The target is a STAS domain-containing protein from Amycolatopsis.

Target sequence: MSTFLESPPAKHHARTSPGRPPATGTASVRSPDPGGSLRLTVIRPDPATAVIEVGGELVAATAPRLAHLLGPRLTSALRTVVIDLSAVTSLDTIGLGVLVHAWHQAAVTGRALKLVTGPGGVKRALENAGLDTRA

Starting nanobody, numbered sequentially along the chain: EVQLVESGGGLVQPGGSLRLSCAASGFTFSDYLMAWFRQAPGKEREFVAESFDSENIDYGASVVGRFTMSRDDSKNTVYLQMNSLRAEDTAVYYCAAEPKNKEDGAEPYWGQGTLVTVSS

In silico complex, binder last:
């Protein structure tokens, strides 16, 4: 997707990815969640970057919704995908598995994946699973 | 030959609605990421929306909540429904296409653009 940064014939040649996130995000693309226990919001600070804000419970019952969002974006031309887990309140083995799979998928497809956490159990669980996190 | 043809632009009053279409030909539509961009006079081209598939669509911050993109692979067409239009939405709107999973060097295909003017 990064090639959409290149302007059409109207005088463009920058292959730049602005590193500064914009203030407001993209409308979330999600199915209704009858419990409201997982919140997913996608923000596009630039055409080559997607930030997925994850809040609430990332557990077996909800994890497929995150996987559904990640797959298409991790196989696209996006250069950077950020998963912001700082608002996650619960994480089980299935939820962790989605994150591990995303990490390996990003490596295979050659894009940057960043995992953002606050301090605490989510960060420890990711580190114990061998994932590089940023607080 | 690859073609992207936008249509549906026009003059509309603030608060009004328009629906843009982009008809594509010359490639297997379902193998492509589709996007909308816009360019107002004297400004840089701005990202509007991108469809990864029919259920995974991202929007730019300036249009989120007001614009809805959709794609119909059976008709090789993407749409942009624009609601609650504002003067700031005045621009030439461009459809763009890029192959999924293409690795390097490939430039997007662009349509000719369709003009949307929001003015009272």
């Amino acid at each position: 997707m990064s090639t959409f940064l290149e302007s059409p014939p109207a005088k463009h040649h920058a292959r730049t990815s602005p590193g500064r996130p914009p203030a407001t995000g993209t409308a979330s693309v999600r199915s209704p969640d009858p419990g409201g226990s997982l919140r997913l919001t996608v923000i596009r600070p630039d055409p080559a970057t997607a930030v997925i804000e994850v809040g609430g419970e990332l557990v077996a019952a909800t994890a497929p919704r995150l996987a559904h969002l990640l797959g298409p974006r991790l196989t696209s031309a996006l250069r950077t995908v950020v998963i912001d887990l700082s608002a996650v309140t619960s994480l089980d083995t299935i939820g962790l598995g989605v994150l591990v799979h995303a990490w390996h998928q990003a490596a295979v497809t050659g894009r940057a994946l960043k995992l953002v956490t606050g301090p605490g159990g989510v960060k420890r669980a990711l580190e114990n699973a061998g994932l590089d996190t940023r607080a | 030959e690859v073609q992207l043809v936008e249509s549906g632009g026009g003059l509309v009053q603030p608060g009004g609605s328009l629906r843009l279409s982009c008809a594509a030909s010359g490639f297997t539509f379902s193998d492509y990421l589709m996007a909308w961009f816009r360019q107002a006079p004297g400004k840089e081209r701005e990202f509007v929306a991108e469809s990864f598939d029919s259920e995974n669509i991202d929007y730019g911050a300036s249009v989120v909540g007001r614009f809805t993109m959709s794609r119909d692979d059976s008709k090789n067409t993407v749409y942009l429904q624009m609601n609650s239009l504002r003067a700031e939405d005045t621009a030439v709107y461009y459809c763009a296409a890029e192959p999924k999973n293409k690795e390097d060097g490939a430039e997007p295909y662009w349509g000719q653009g369709t003009l949307v003017t929001v003015s009272s």

All structures and binding changes here are computed predictions, not laboratory measurements.

With L33Y and K102P on the binder, predicted affinity increases over the starting design. In CDR1, L33 packs only against target S76, whereas Y33 also reaches P72 and hydrogen-bonds to T75 and the P72 backbone. In CDR3, P102 rests against target S76 and R111, where lysine had no lasting contact. The pose shifts, and binder N101 gains a backbone-to-backbone bond with target T75. Both the added hydroxyl and a stiffer loop may help. This mutant becomes the parent sequence.

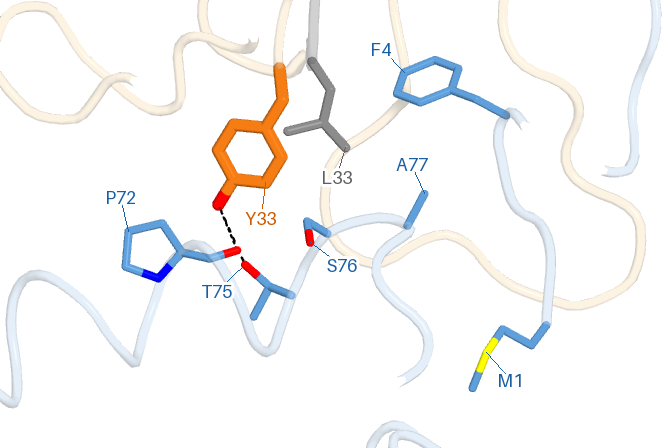
L33Y near target P72, T75 and S76, with the old side chain gray, the new one orange and target residues blue. The close-ups each come from a single predicted structure, whose polar contacts are dashed; the text counts only contacts that most of the models share.

In a word, the prediction for G105W is worse. Neither residue holds a steady target contact at this CDR3 position, but the pose moves, breaking the N101 bond to target T75 and the P102 contact with S76. The bulky ring seems to disturb the loop without gaining anything, and the parent sequence stays.

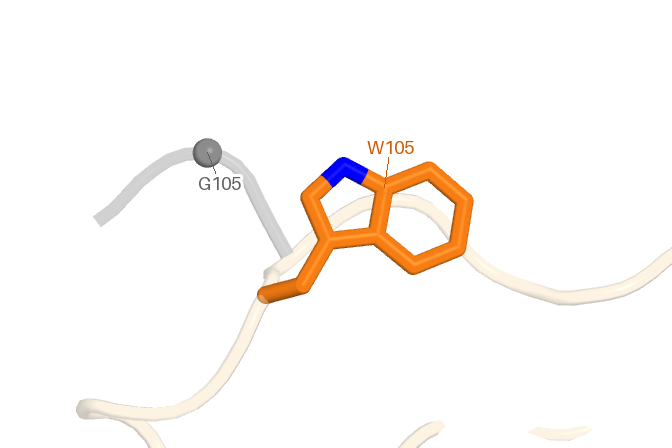
G105W, with the old binder laid onto the new pose and no target residue close enough to draw.

The predicted affinity of the N56S, D58W, K100H mutant sinks far below the parent sequence's. In the parent's CDR2, N56 hydrogen-bonds to target R73 and the H68 backbone, and D58 forms salt bridges with R44 and R73. Binder K100 only grazes target T75. The mutant cannot be placed reliably and is dropped. Removing an acid paired with arginines is a plausible cause, though it is not isolated.

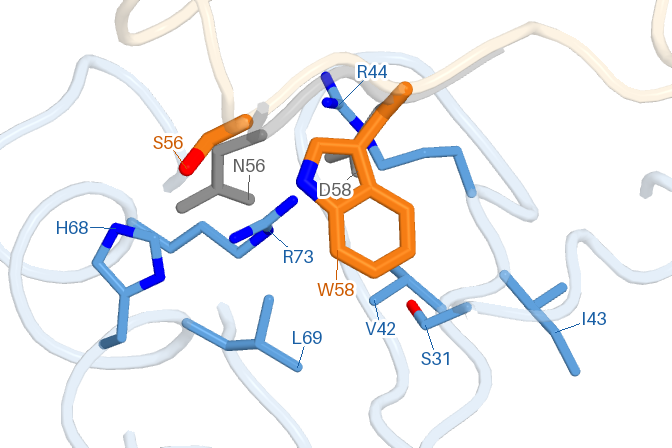
D58W and N56S laid onto the earlier pose, near target R44, H68 and R73.

For F52L, E55Y and D58V, computed affinity is far lower than the parent sequence's. No dependable pose emerges. Valine cannot replace the D58 salt bridges, and leucine offers less surface than the F52 ring, which lies against target P72, R73 and S76. Binder E55 only brushes target H68, so it seems to have less to lose. None of the mutations is kept.

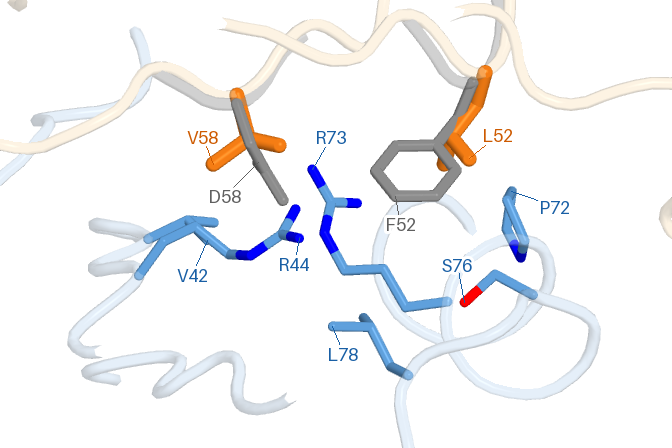
F52L and D58V laid onto the earlier pose, near target R44, P72, R73 and S76.

With D58L and P102G, predicted affinity decreases sharply, and the parent sequence stands. The binding geometry becomes uncertain. Leucine resembles aspartate in shape but offers target R44 and R73 no charge, while glycine removes the ring that met S76 and R111 and probably loosens CDR3. Losing D58 is the common thread in these collapses.

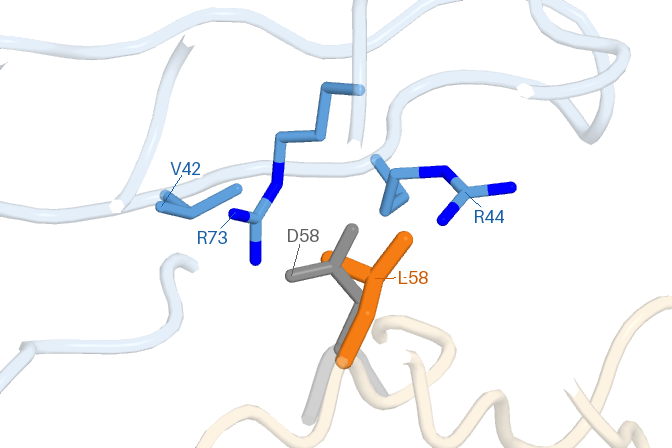
D58L laid onto the earlier pose, near target V42, R44 and R73.

If I had to sum up the prediction for E55D, N101S and G105W in a word, it would be better. D55 hydrogen-bonds to target H68, which glutamate hardly reached. S101 keeps the backbone pairing with target T75 and adds a backbone bond to R111. In a shifted pose, W105 lies against target A77, R79 and R111 and bonds to the A77 backbone. Binder E98 and P108 also engage A77, while F52 and P102 leave target S76.

An indole suits the long, flat-tipped side chains of arginines. Since G105W alone was unfavorable, its fit here apparently depends on a companion mutation, perhaps the nearby N101S. This mutant becomes the parent sequence.

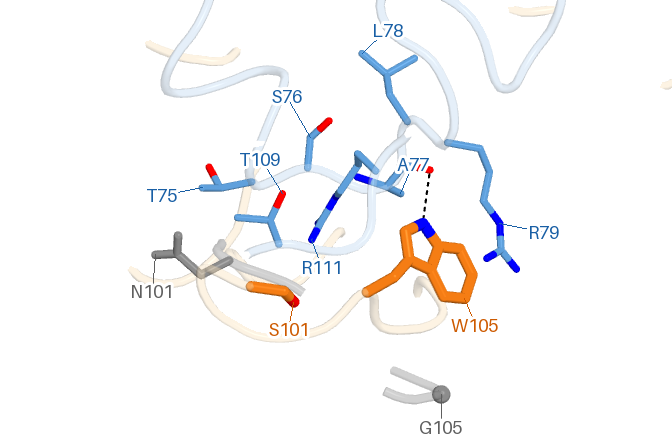
G105W and N101S near target T75, A77, R79 and R111, with the old binder laid onto the new pose.

The K100H mutant's expected affinity stays about level with the parent sequence's. Histidine, like lysine, merely skims target T75, suggesting that this side chain contributes little. The mutation is not carried forward.

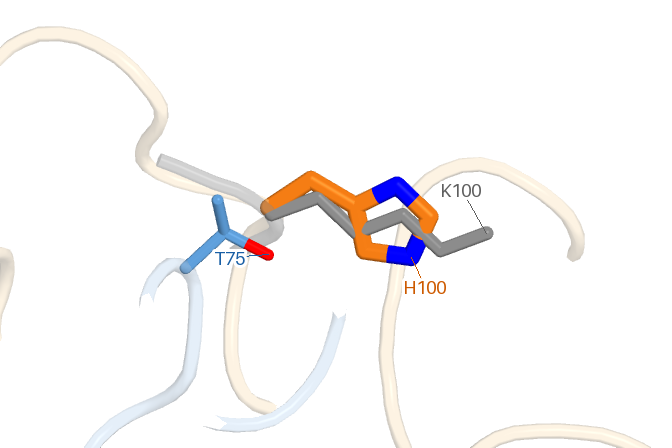
K100H near target T75, with the old binder laid onto the new pose.

For D55E and K100N, modelled affinity is far lower than the parent sequence's. The longer acid loses the hydrogen bond to target H68 and only grazes R30, while N100 remains marginal at T75. The pose shifts, and binder S101 loses its backbone bonds to target T75 and R111. Either mutation could be responsible, and both are discarded.

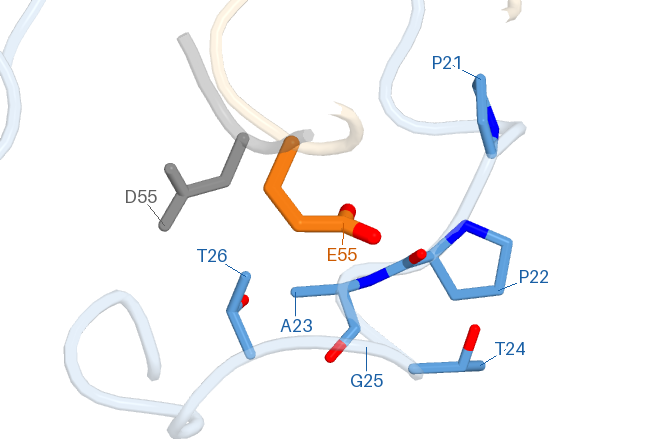
D55E near target P21 through T26, with the old binder laid onto the new pose.

With E103Y in CDR3, predicted affinity increases, giving a new parent sequence. Tyrosine, like glutamate, makes only glancing contact with target V108 and T109, so the benefit looks indirect. As the pose adjusts, the binder's D104 backbone bonds to target R111, and W105 bonds to the L78 backbone.

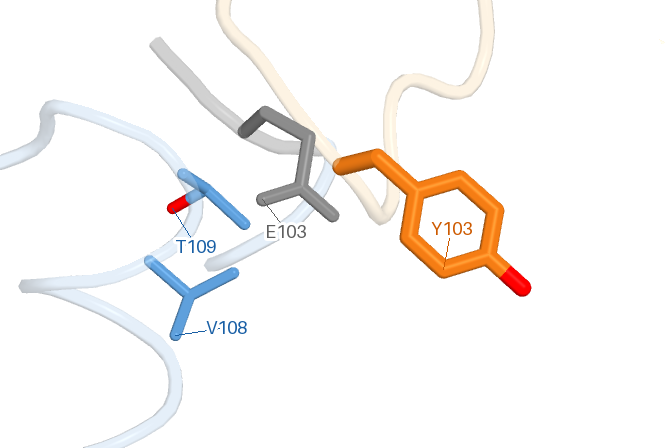
E103Y beside target V108 and T109.

In a word, the prediction for Y59Q is neutral. Neither side chain at this CDR2 position engages the target steadily, which may be why the change is tolerated despite a shift in pose. The parent sequence keeps Y59.

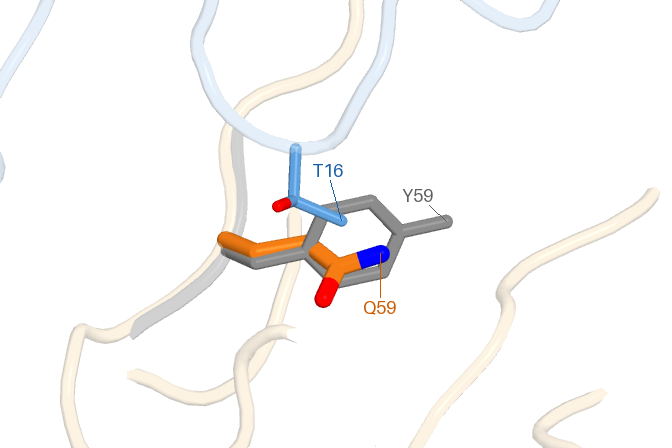
Y59Q near target T16, with the old binder laid onto the new pose.

The predicted affinity of the D53N, I57F mutant falls far below the parent sequence's. In CDR2, N53 brushes target H68 as aspartate did, and F57 just reaches R73, where isoleucine had no stable contact. The pose moves and binder W105 loses its bond to target L78, but these small changes do not explain so large a drop. Neither mutation is kept.

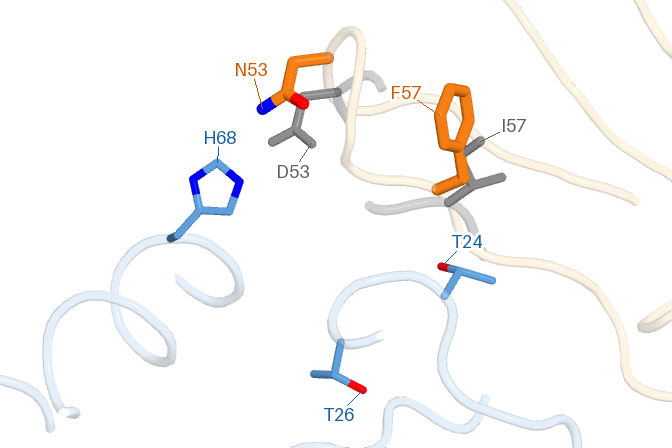
I57F and D53N with target T24, T26 and H68.

For S101E, computed affinity is far lower, and the parent sequence stays. Serine's backbone bonds to target T75 and R111 give way to a faint touch on T75. Binder D104 also loses its bond to target R111, and W105 its bond to A77. A long, charged side chain probably prevents the loop from seating its backbone against the target.

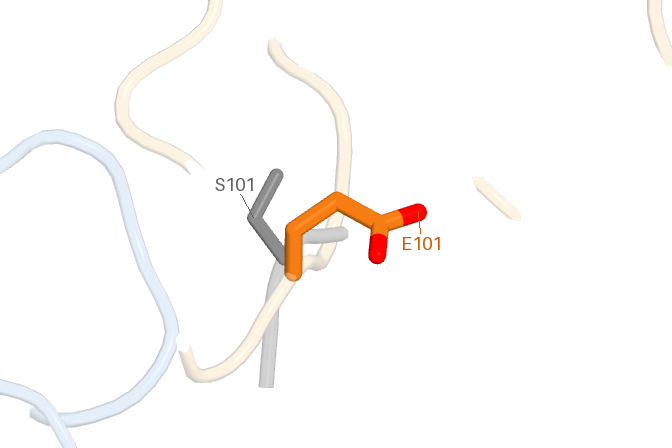
S101E, with the old binder laid onto the new pose and no target residue close enough to draw.

With Y33R and E50W, predicted affinity decreases steeply from the parent sequence's. The mutant has no reliable pose and is set aside. It gives up the tyrosine that covers target P72, T75 and S76, along with the E50 salt bridge to R44. Both mutations also make the binder more positive against an arginine-rich surface, which may add to the cost.

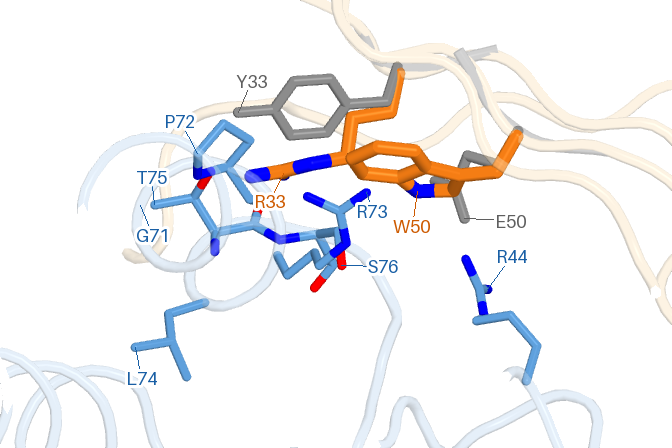
Y33R and E50W laid onto the earlier pose, near target R44, P72, T75 and S76.

Summed up briefly, the prediction for D53Y and S101D is far worse. The mutant cannot be positioned with confidence and is dropped. In the parent sequence, D53 hardly meets target H68, whereas S101 bonds to T75 and R111. The result echoes S101E and suggests that acids fit poorly there, although losing D53 may matter too.

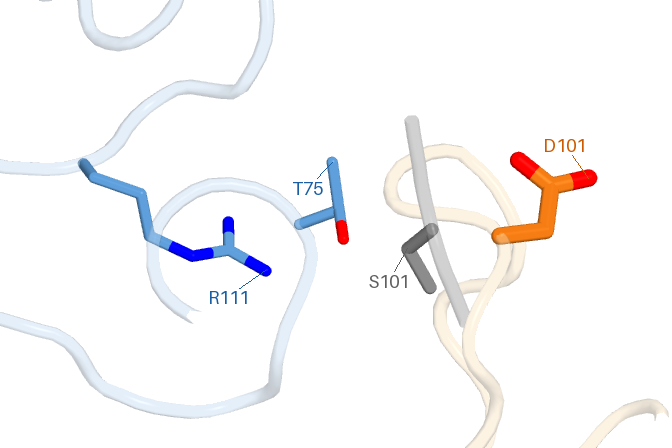
S101D with target T75 and R111.

The expected affinity of the F52L, D58W mutant sinks far below that of the parent sequence, which is retained. Again there is no trustworthy pose. The mutations remove the ring lying on target P72 and R73 and the charge pairing with R44 and R73, and a large aromatic at binder position 58 apparently cannot compensate.

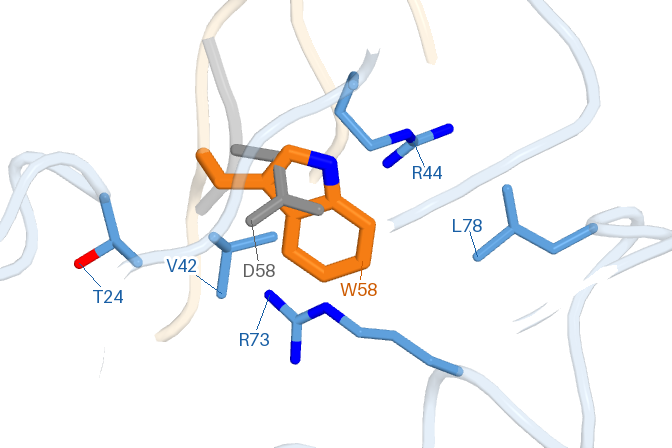
D58W laid onto the earlier pose, near target V42, R44 and R73.

For P102N, modelled affinity is lower than the parent sequence's. Proline only skirts target T75 and T109, while N102 makes backbone bonds to T75 and R111. However, binder S101 loses its own bond to R111, and Y33 and F37 lose their packing against target T75 and P47, respectively. Proline is kept, and its value may lie in shaping the loop.

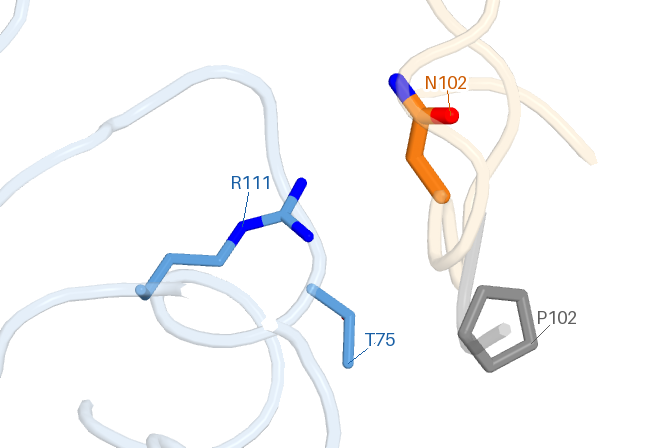
P102N near target T75 and R111, with the old binder laid onto the new pose.

With D104F, predicted affinity roughly matches the parent sequence's. Phenylalanine sits loosely by target T109 and R111. The backbone bond from D104 to R111 disappears, as does the bond from binder W105 to target L78, so neither seems essential. The mutation is not adopted.

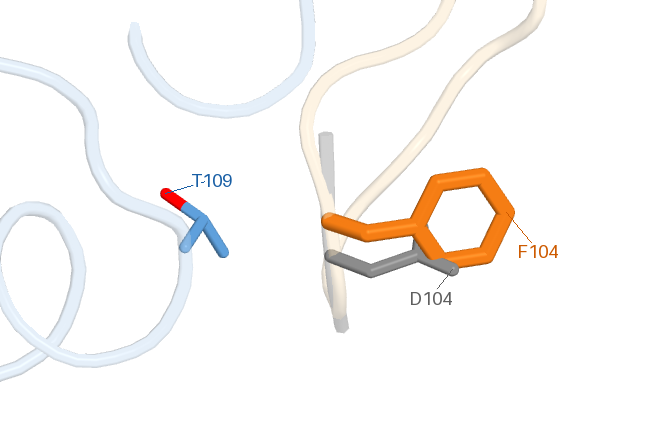
D104F beside target T109.

The best design carries L33Y, E55D, N101S, K102P, E103Y and G105W. It has a confidently modelled interface and is predicted to bind far better than the starting nanobody.

Final sequence: EVQLVESGGGLVQPGGSLRLSCAASGFTFSDYYMAWFRQAPGKEREFVAESFDSDNIDYGASVVGRFTMSRDDSKNTVYLQMNSLRAEDTAVYYCAAEPKSPYDWAEPYWGQGTLVTVSS

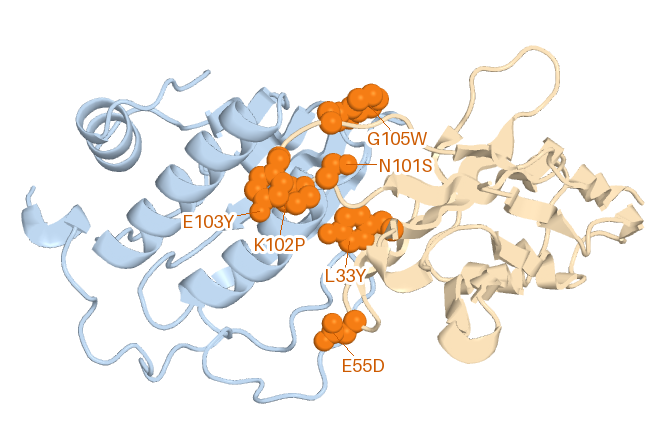
The final complex, with the target pale blue, the binder pale orange and side chains that differ from the start as orange spheres.

The predictions favor a binder that meets target R44 and R73 with the acids E50 and D58, supported by polar N56 and aromatic F47 and F52. Along target P72 to S76, they favor a ring that can also hydrogen-bond, as Y33 does. In CDR3, they favor small, uncharged S101 and rigid P102, with Y103 apparently helping indirectly. Binder W105 fits against target A77, R79 and R111, but does so only after E55D and N101S accompany it.

Binder positions 59, 100 and 104 tolerate the single mutations tried. The predictions argue against an acid at 101 and against giving up P102. They also disfavor hydrophobic replacements for E50 or D58, and mutants that lose Y33, F52, D53 or D55, although that evidence comes entirely from combined mutations.